Designing a helical minibinder against a DUF985 domain

This site posed a problem of mixed chemistry. Prolines, aromatic rings and other nonpolar side chains lay among exposed backbone groups and charged residues, many of them acidic. A binder had to cover the greasy patches without stranding a polar group or pressing like charges together. The target was a DUF985 domain-containing protein from Gammaproteobacteria, possibly just one domain of it. The structures and effects on binding described here all came from prediction, so they are plausible estimates and not measurements.

Target sequence: MSHKIENEELMLINKYKLQPHPEGGYFSQIYKSADTVKPLDCRYHNEQRSASTSIYYLLEKNDYSAWHRLNSDELWHFYKGSPLSIYVIDKCGTLSSHLLGDPLITSNANFQVCIKAGNYFAAKNTDKSSYSFVSCTVSPGFEYTDFELADKNELIDNFPQHESTIKRFARQM

Starting binder sequence: MRRRRRRRRLRRMLERYGRRFEKLMRFLERHGGNFSPEEIRRMIENFLEMSLFMMRQMLRKIFR

Structure prediction before any mutation:
């Protein structure tokens, strides 16, 4: 029921002190490694990064995680709520979709999905009446300077074959 | 023509973040009682910092 779902969202927000993100969802960082690493390539301009960071992330019903990319791999782990569709456009322009969720309930879902560094991705609940509660682990660890929000028109210019899918989760600039 | 395009993009960016701030205010009205005053201050500061960083990325693309 909608009241039960709204109560669960409130309980998760309160328990984990989730904070609203200006680009959607609610999050709280729960882990940042004290160890630092330097990637084998120059994608961080030879700067070191934390070895890993992790957040809880809650995506409300009727919201989405808009197209963006990071310079690090990102593991998504399903905990509760609606299955979550993750759409990925790789460097070759191949669009793929991944269903994050409980495979014991939704057979084609997986509890964990990895988004490779440099790929654009977006995410949305499959059940519009429910939230999704997950964790996102980034390795090497997340810094805001690594976050790139995609511009709709630039993304369409680069991948015109995927225009309709891009438009579903694009933030206009 | 270039100036007209920049003006439209800037307007859309400002409207987008205006909506984001309204959403933050609704969140605080609905859930703020479950946070301490210090937690609320930190939340607002983080939200503003994240928003500013993203708006700077958009501004660099608009005025390149």
């Amino acid at each position: 029921m909608s009241h039960k779902i709204e109560n669960e969202e409130l309980m998760l927000i309160n328990k984990y002190k989730l904070q609203p993100h200006p680009e959607g969802g609610y999050f709280s960082q729960i882990y940042k490694s004290a160890d630092t690493v330097k990637p084998l390539d120059c994608r961080y301009h030879n700067e070191q990064r934390s070895a890993s960071t992790s957040i809880y992330y809650l995506l409300e019903k009727n919201d989405y995680s808009a197209w963006h990319r990071l310079n690090s791999d990102e593991l998504w782990h399903f905990y509760k709520g609606s299955p979550l569709s993750i759409y990925v456009i790789d460097k070759c322009g191949t669009l793929s979709s991944h269903l994050l969720g409980d495979p014991l309930i939704t057979s084609n879902a997986n509890f964990q999905v990895c988004i490779k560094a440099g790929n654009y991705f977006a995410a949305k609940n499959t059940d519009k009446s429910s939230y999704s509660f997950v964790s996102c682990t980034v390795s090497p660890g997340f810094e805001y300077t690594d976050f790139e929000l995609a511009d709709k028109n630039e993304l369409i210019d680069n991948f015109p074959q995927h225009e309709s899918t891009i438009k579903r989760f694009a933030r206009q600039m | 023509m270039r100036r007209r395009r920049r003006r439209r993009r800037l307007r859309r960016m400002l409207e987008r973040y205006g909506r984001r701030f309204e959403k933050l205010m609704r969140f605080l009205e609905r859930h703020g009682g479950n946070f301490s005053p210090e937690e609320i201050r930190r939340m607002i500061e983080n939200f503003l910092e994240m928003s500013l960083f993203m708006m700077r990325q958009m501004l660099r693309k608009i005025f390149r």

The binder had 64 residues, in two helices joined by a loop. Its arginine-rich first helix ran from the target's Met173 past Glu23 and Pro20 to Leu10. The second returned over the target's Pro22, Tyr144 and Phe147 toward Glu154. Each variant carried substitutions in the binder and was compared with the best design so far.

Glu39Gln, Phe47Tyr and Lys61Tyr, all in the second helix, together left predicted affinity about the same. Gln39 gave up the salt bridge to the target's Lys17, while Tyr47 lay against target residues Pro20, His21 and Pro22 as phenylalanine had. Tyr61 exchanged a salt bridge with the target's Glu154 for a hydrogen bond to the Leu149 backbone and contact with Asp151. Either the lost bridges mattered little or the gains offset them. The starting design was retained.

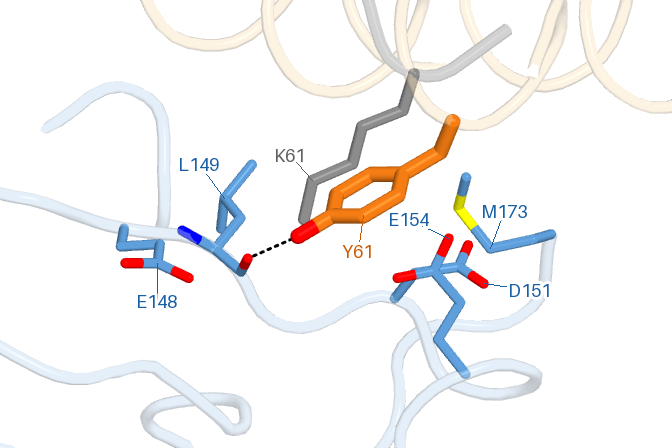
Lys61Tyr near target Leu149, Asp151 and Glu154, with the old side chain in gray, the new one in orange and target residues in blue. Here and below, any dashes link polar atoms that lie close in one sampled model; some don't hold up in repeat predictions, and the text doesn't count them.

Arg16Phe, in the first helix, was predicted to bind better. The arginine had formed a salt bridge with the target's Glu23 and a hydrogen bond to the Gln172 backbone, but it also sat close to the positive Arg171. Phenylalanine rested against Glu23, Arg171 and Met173 of the target. A neutral ring probably suited this spot because it could cover the nonpolar parts of those side chains without repelling Arg171. This became the best design so far.

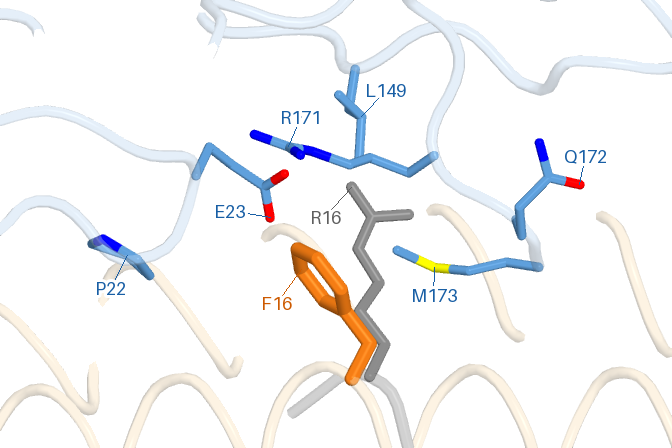
Arg16Phe among target Glu23, Arg171, Gln172 and Met173.

Arg12Lys, a helical turn earlier, ranked level with that design. Arginine had leaned on the target's Gln172, whereas lysine only grazed Gln172 and Met173. The charge was preserved and the weakened contact seemed to contribute little. Arg12 stayed.

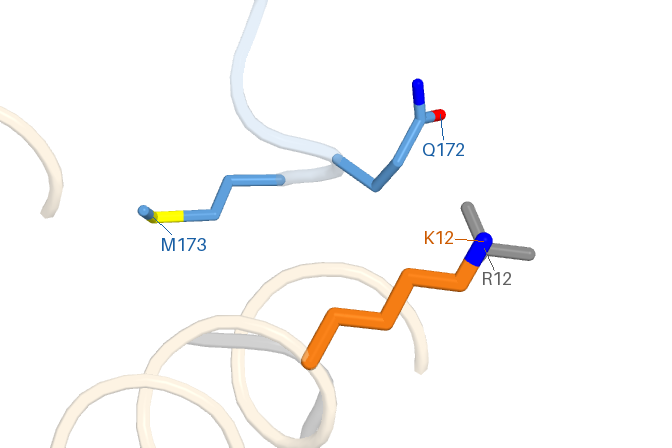
Arg12Lys beside target Gln172 and Met173.

With Phe16Val, the modelled interaction got weaker. Valine still reached the target's Met173 but fell short of Glu23 and Arg171, and the binder's Arg20 lost a salt bridge to the target's Asp63. Since valine was also uncharged, the result suggested that position 16 needed the reach and broad face of the ring as well as neutrality. Phe16 was kept.

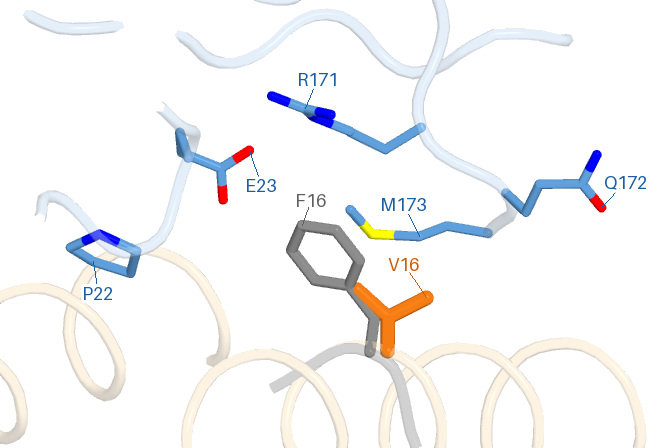
Phe16Val with target Glu23, Arg171 and Met173.

Combining Leu24Phe, His31Tyr and Lys61Ala made no real difference to the prediction. In the first helix, Phe24 met the target's Pro20 just as leucine had, and Tyr31 spread across target Leu10, Ile13 and Asn14, where histidine had touched Ile13. In the second, Ala61 remained against the target's Asp151 but lost the bridge to Glu154. The larger rings brought no net benefit in this combination, and none of these substitutions was adopted.

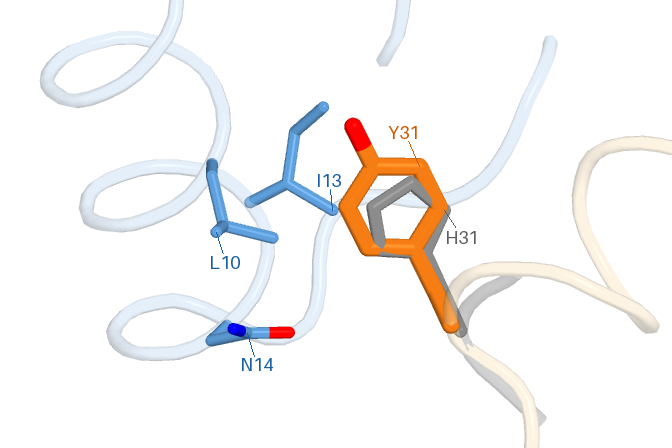
His31Tyr next to target Leu10, Ile13 and Asn14.

His31Glu came out neither ahead nor behind in the prediction. Glutamate let go of the target's Ile13 and merely brushed Leu10 and Asn14. Acceptance of an acid here, after an aromatic ring, suggested that this end of the first helix was peripheral to the interface. His31 remained.

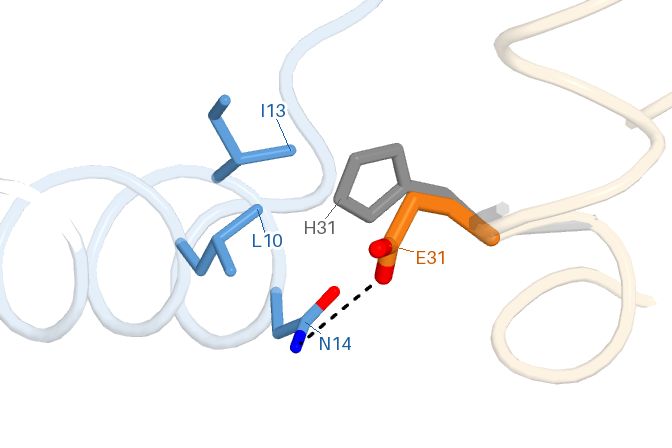
His31Glu alongside target Leu10, Ile13 and Asn14.

Predicted affinity also held steady with Lys23Arg, midway along the first helix. Lysine had bridged to the target's Glu60 and Asp63. Arginine kept the Glu60 bridge and lay against the target's Tyr26, hydrogen bonding to it. Either positive side chain seemed able to serve this acidic patch, and the lysine was left in place.

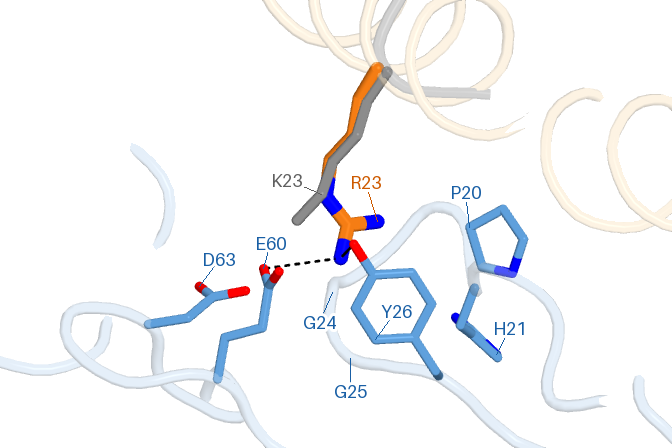
Lys23Arg near target Tyr26, Glu60 and Asp63.

Lys61Ala on its own was predicted to bind about as well as the best design so far. Alanine preserved contact with the target's Asp151 and gave up Glu154. This isolated test implied that the salt bridge near the end of the second helix was dispensable, perhaps because exposed charges are already well satisfied by water. The substitution was not carried forward.

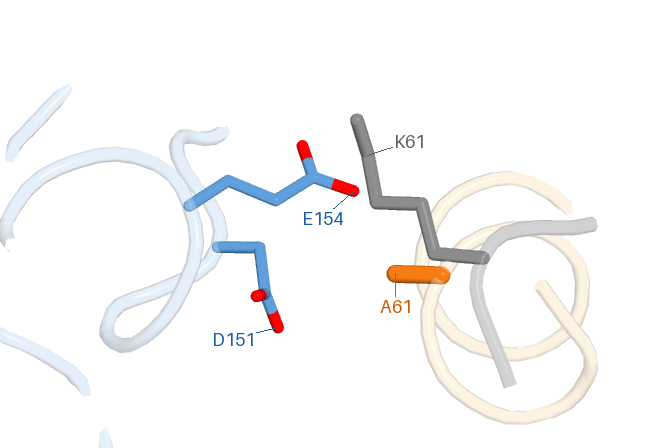
Lys61Ala with target Asp151 and Glu154.

Lys61Phe left the ranking essentially unchanged. The ring touched the target's Asp151 and, like alanine, lost Glu154. Added bulk apparently found little to bury between these acidic residues, and Lys61 stayed.

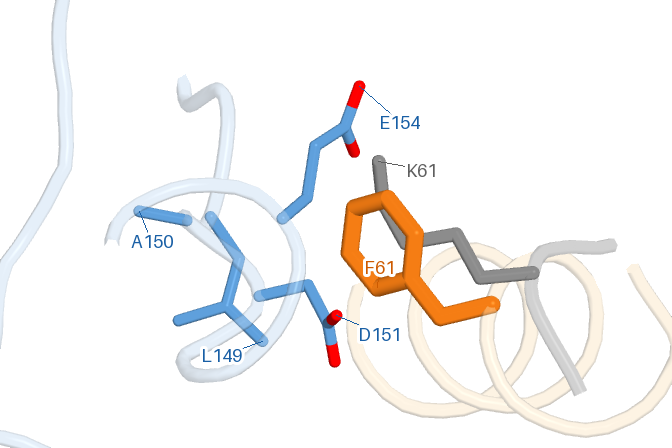
Lys61Phe beside target Leu149, Asp151 and Glu154.

The variant carrying Leu24Phe, Met54Phe and Met58Arg came out ahead in the prediction. Phe24 kept leucine's contact with the target's Pro20. In the second helix, Met54 had touched target Pro22, Glu23 and Phe147, and Phe54 extended that coverage to His21 and Leu149. Arg58 left the target's Asp151, stayed against Met173, reached Leu149 and formed a salt bridge with Glu23.

A plausible reading was that the ring filled a largely nonpolar hollow while the arginine supplied the charged partner that Glu23 had lost with Arg16. Leu24Phe had already appeared in a variant with no net effect, which pointed toward the other two substitutions, but neither was tested alone. All three entered the best design so far.

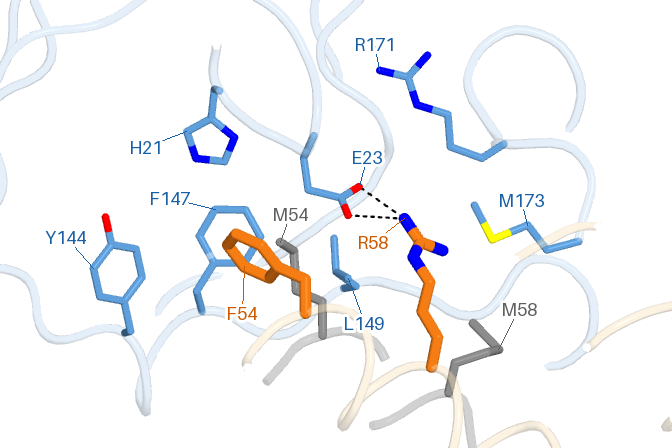
Met54Phe and Met58Arg among target His21, Glu23, Phe147, Leu149 and Met173.

Predicted affinity was lower for Arg9Leu, Phe27Tyr and Gln57Glu together. In the first helix, Leu9 retained contact with the target's Met173 but lost the salt bridge to Asp151. Tyr27 kept phenylalanine's contacts with target Leu18, Gln19, Pro20 and Tyr26, adding a hydrogen bond to the Leu18 backbone. In the second helix, Gln57 had hydrogen bonded to the backbone of target Phe147 and Leu149, whereas Glu57 found no lasting partner.

Unlike an amide, a charged carboxylate cannot donate a hydrogen bond to a backbone carbonyl. The variant also shifted the binder toward negative charge beside an acidic stretch of the target. Either effect could have hurt, though no single substitution could be blamed, and the set was dropped.

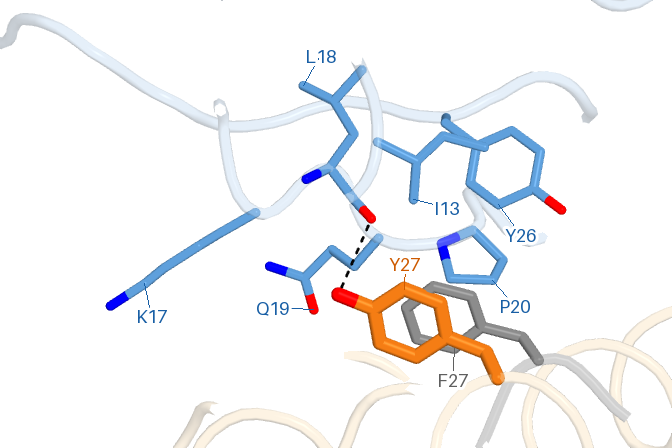
Phe27Tyr against target Leu18, Gln19, Pro20 and Tyr26.

The modelled interaction got stronger with Arg30Met and Asn46Leu. Near the end of the first helix, Met30 had only slight contact with the target's Leu10, where arginine had rested. In the second helix, Asn46 had hydrogen bonded to the target's Gln19, while Leu46 settled against the target's Phe27 and Tyr144. Covering those rings with a nonpolar side chain seemed the likelier source of the gain, although the pair was never separated. Both were carried into the best design so far.

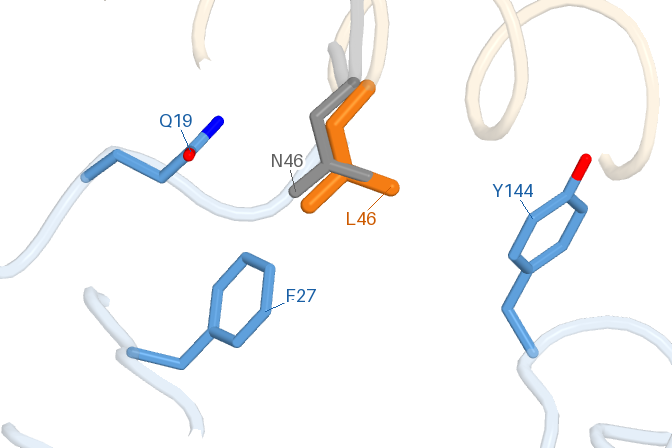
Asn46Leu with target Gln19, Phe27 and Tyr144.

Arg20Gln and Met43Lys, one in each helix, ranked on a par with that design. Gln20 preserved arginine's hydrogen bonds to the backbone of target His21 and Pro22, though it lost contact with Gly24. This suggested that donating hydrogen bonds mattered more there than charge. Lys43 kept methionine's contact and main-chain hydrogen bond with the target's Gln19, and replaced a nonpolar contact with Lys17 by a hydrogen bond to its backbone. Neither was adopted.

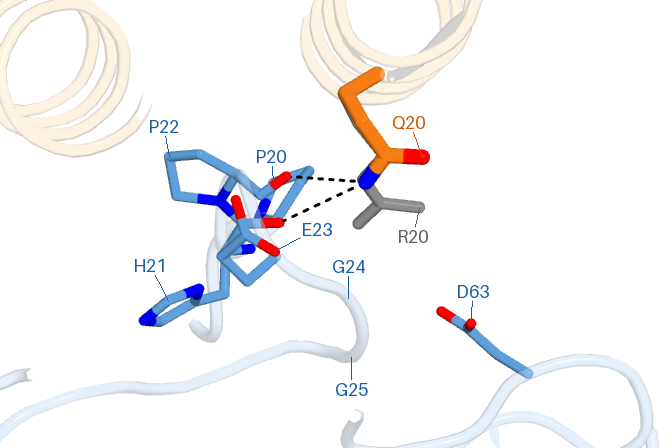
Arg20Gln near target His21, Pro22 and Gly24.

Pairing His31Glu with Lys61Ala produced no clear shift in predicted affinity. Glu31 traded contact with target Leu10 and Ile13 for a hydrogen bond to Asn14, and Ala61 again lost the target's Glu154 while staying beside Asp151. Both positions thus appeared as tolerant together as they had separately, and the best design so far stood.

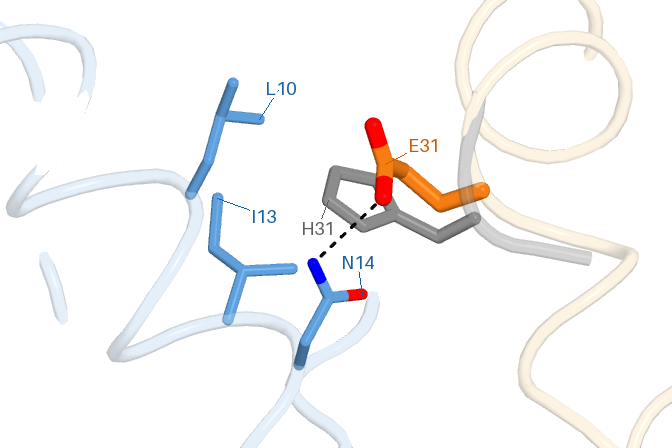
His31Glu by target Leu10, Ile13 and Asn14.

Phe35Tyr with Lys61Ala came out roughly even in the prediction. Tyr35, in the connecting loop, lay against the target's Lys17 as phenylalanine had, and its hydroxyl gained no hydrogen bond to the target. Ala61 once more shed the bridge to the target's Glu154 at no apparent cost. The pair was set aside.

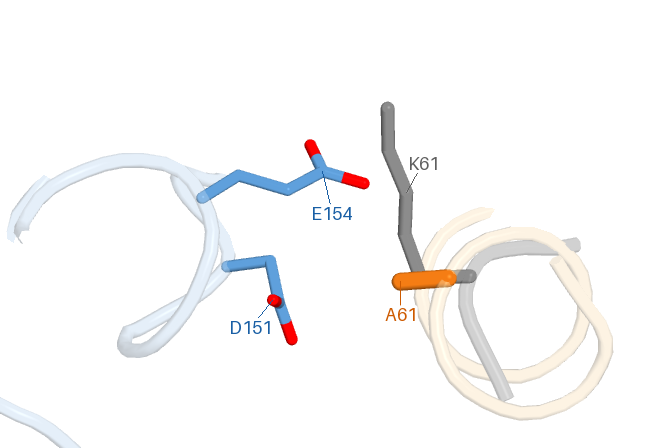
Lys61Ala next to target Asp151 and Glu154.

Phe24Tyr was predicted to bind much as the best design so far did. The ring stayed on the target's Pro20 and gained a hydrogen bond to Gln19, while the binder's Phe16 and Tyr17 eased away from the target's Glu23. The new bond may only have repaid those losses or the cost of taking the hydroxyl out of water. Phe24 was retained.

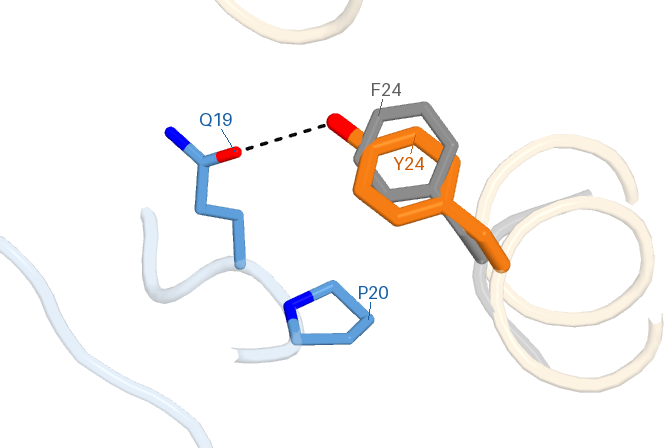
Phe24Tyr with target Gln19 and Pro20.

The best design overall carried Arg16Phe, Leu24Phe, Arg30Met, Asn46Leu, Met54Phe and Met58Arg. It ranked far better than the starting design, and its interface was predicted with confidence.

Final binder sequence: MRRRRRRRRLRRMLEFYGRRFEKFMRFLEMHGGNFSPEEIRRMIELFLEMSLFFMRQRLRKIFR

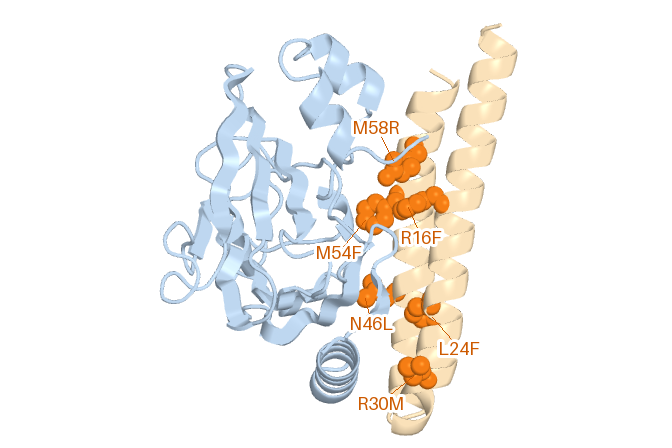
The whole final complex, with the target in pale blue, the binder in pale orange and the side chains that differ from the start as orange spheres.

The predictions favored broad nonpolar coverage of this target, supported by well-placed polar groups. The clearest case was a large, neutral ring at binder position 16, over the target's Glu23, Arg171 and Met173. On evidence from combined substitutions, they also favored phenylalanine at 54 against target Pro22, Phe147 and Leu149, arginine at 58 paired with Glu23, and leucine at 46 against the target's Phe27 and Tyr144. Binder Phe24, Phe27, Phe47, Met50 and Phe53 completed the nonpolar face, although their individual contributions were not established. Hydrogen-bond donors at binder positions 20 and 57 suited the exposed target backbone, and either lysine or arginine at 23 suited the target's Glu60.

Binder positions 12, 31 and 61 tolerated the changes tried, and extra hydroxyls brought no evident predicted gain. The things to avoid were a small side chain at 16, a positive charge there beside the target's Arg171 and, less certainly, the combination of losing Arg9, adding a hydroxyl at 27 and placing an acid at 57.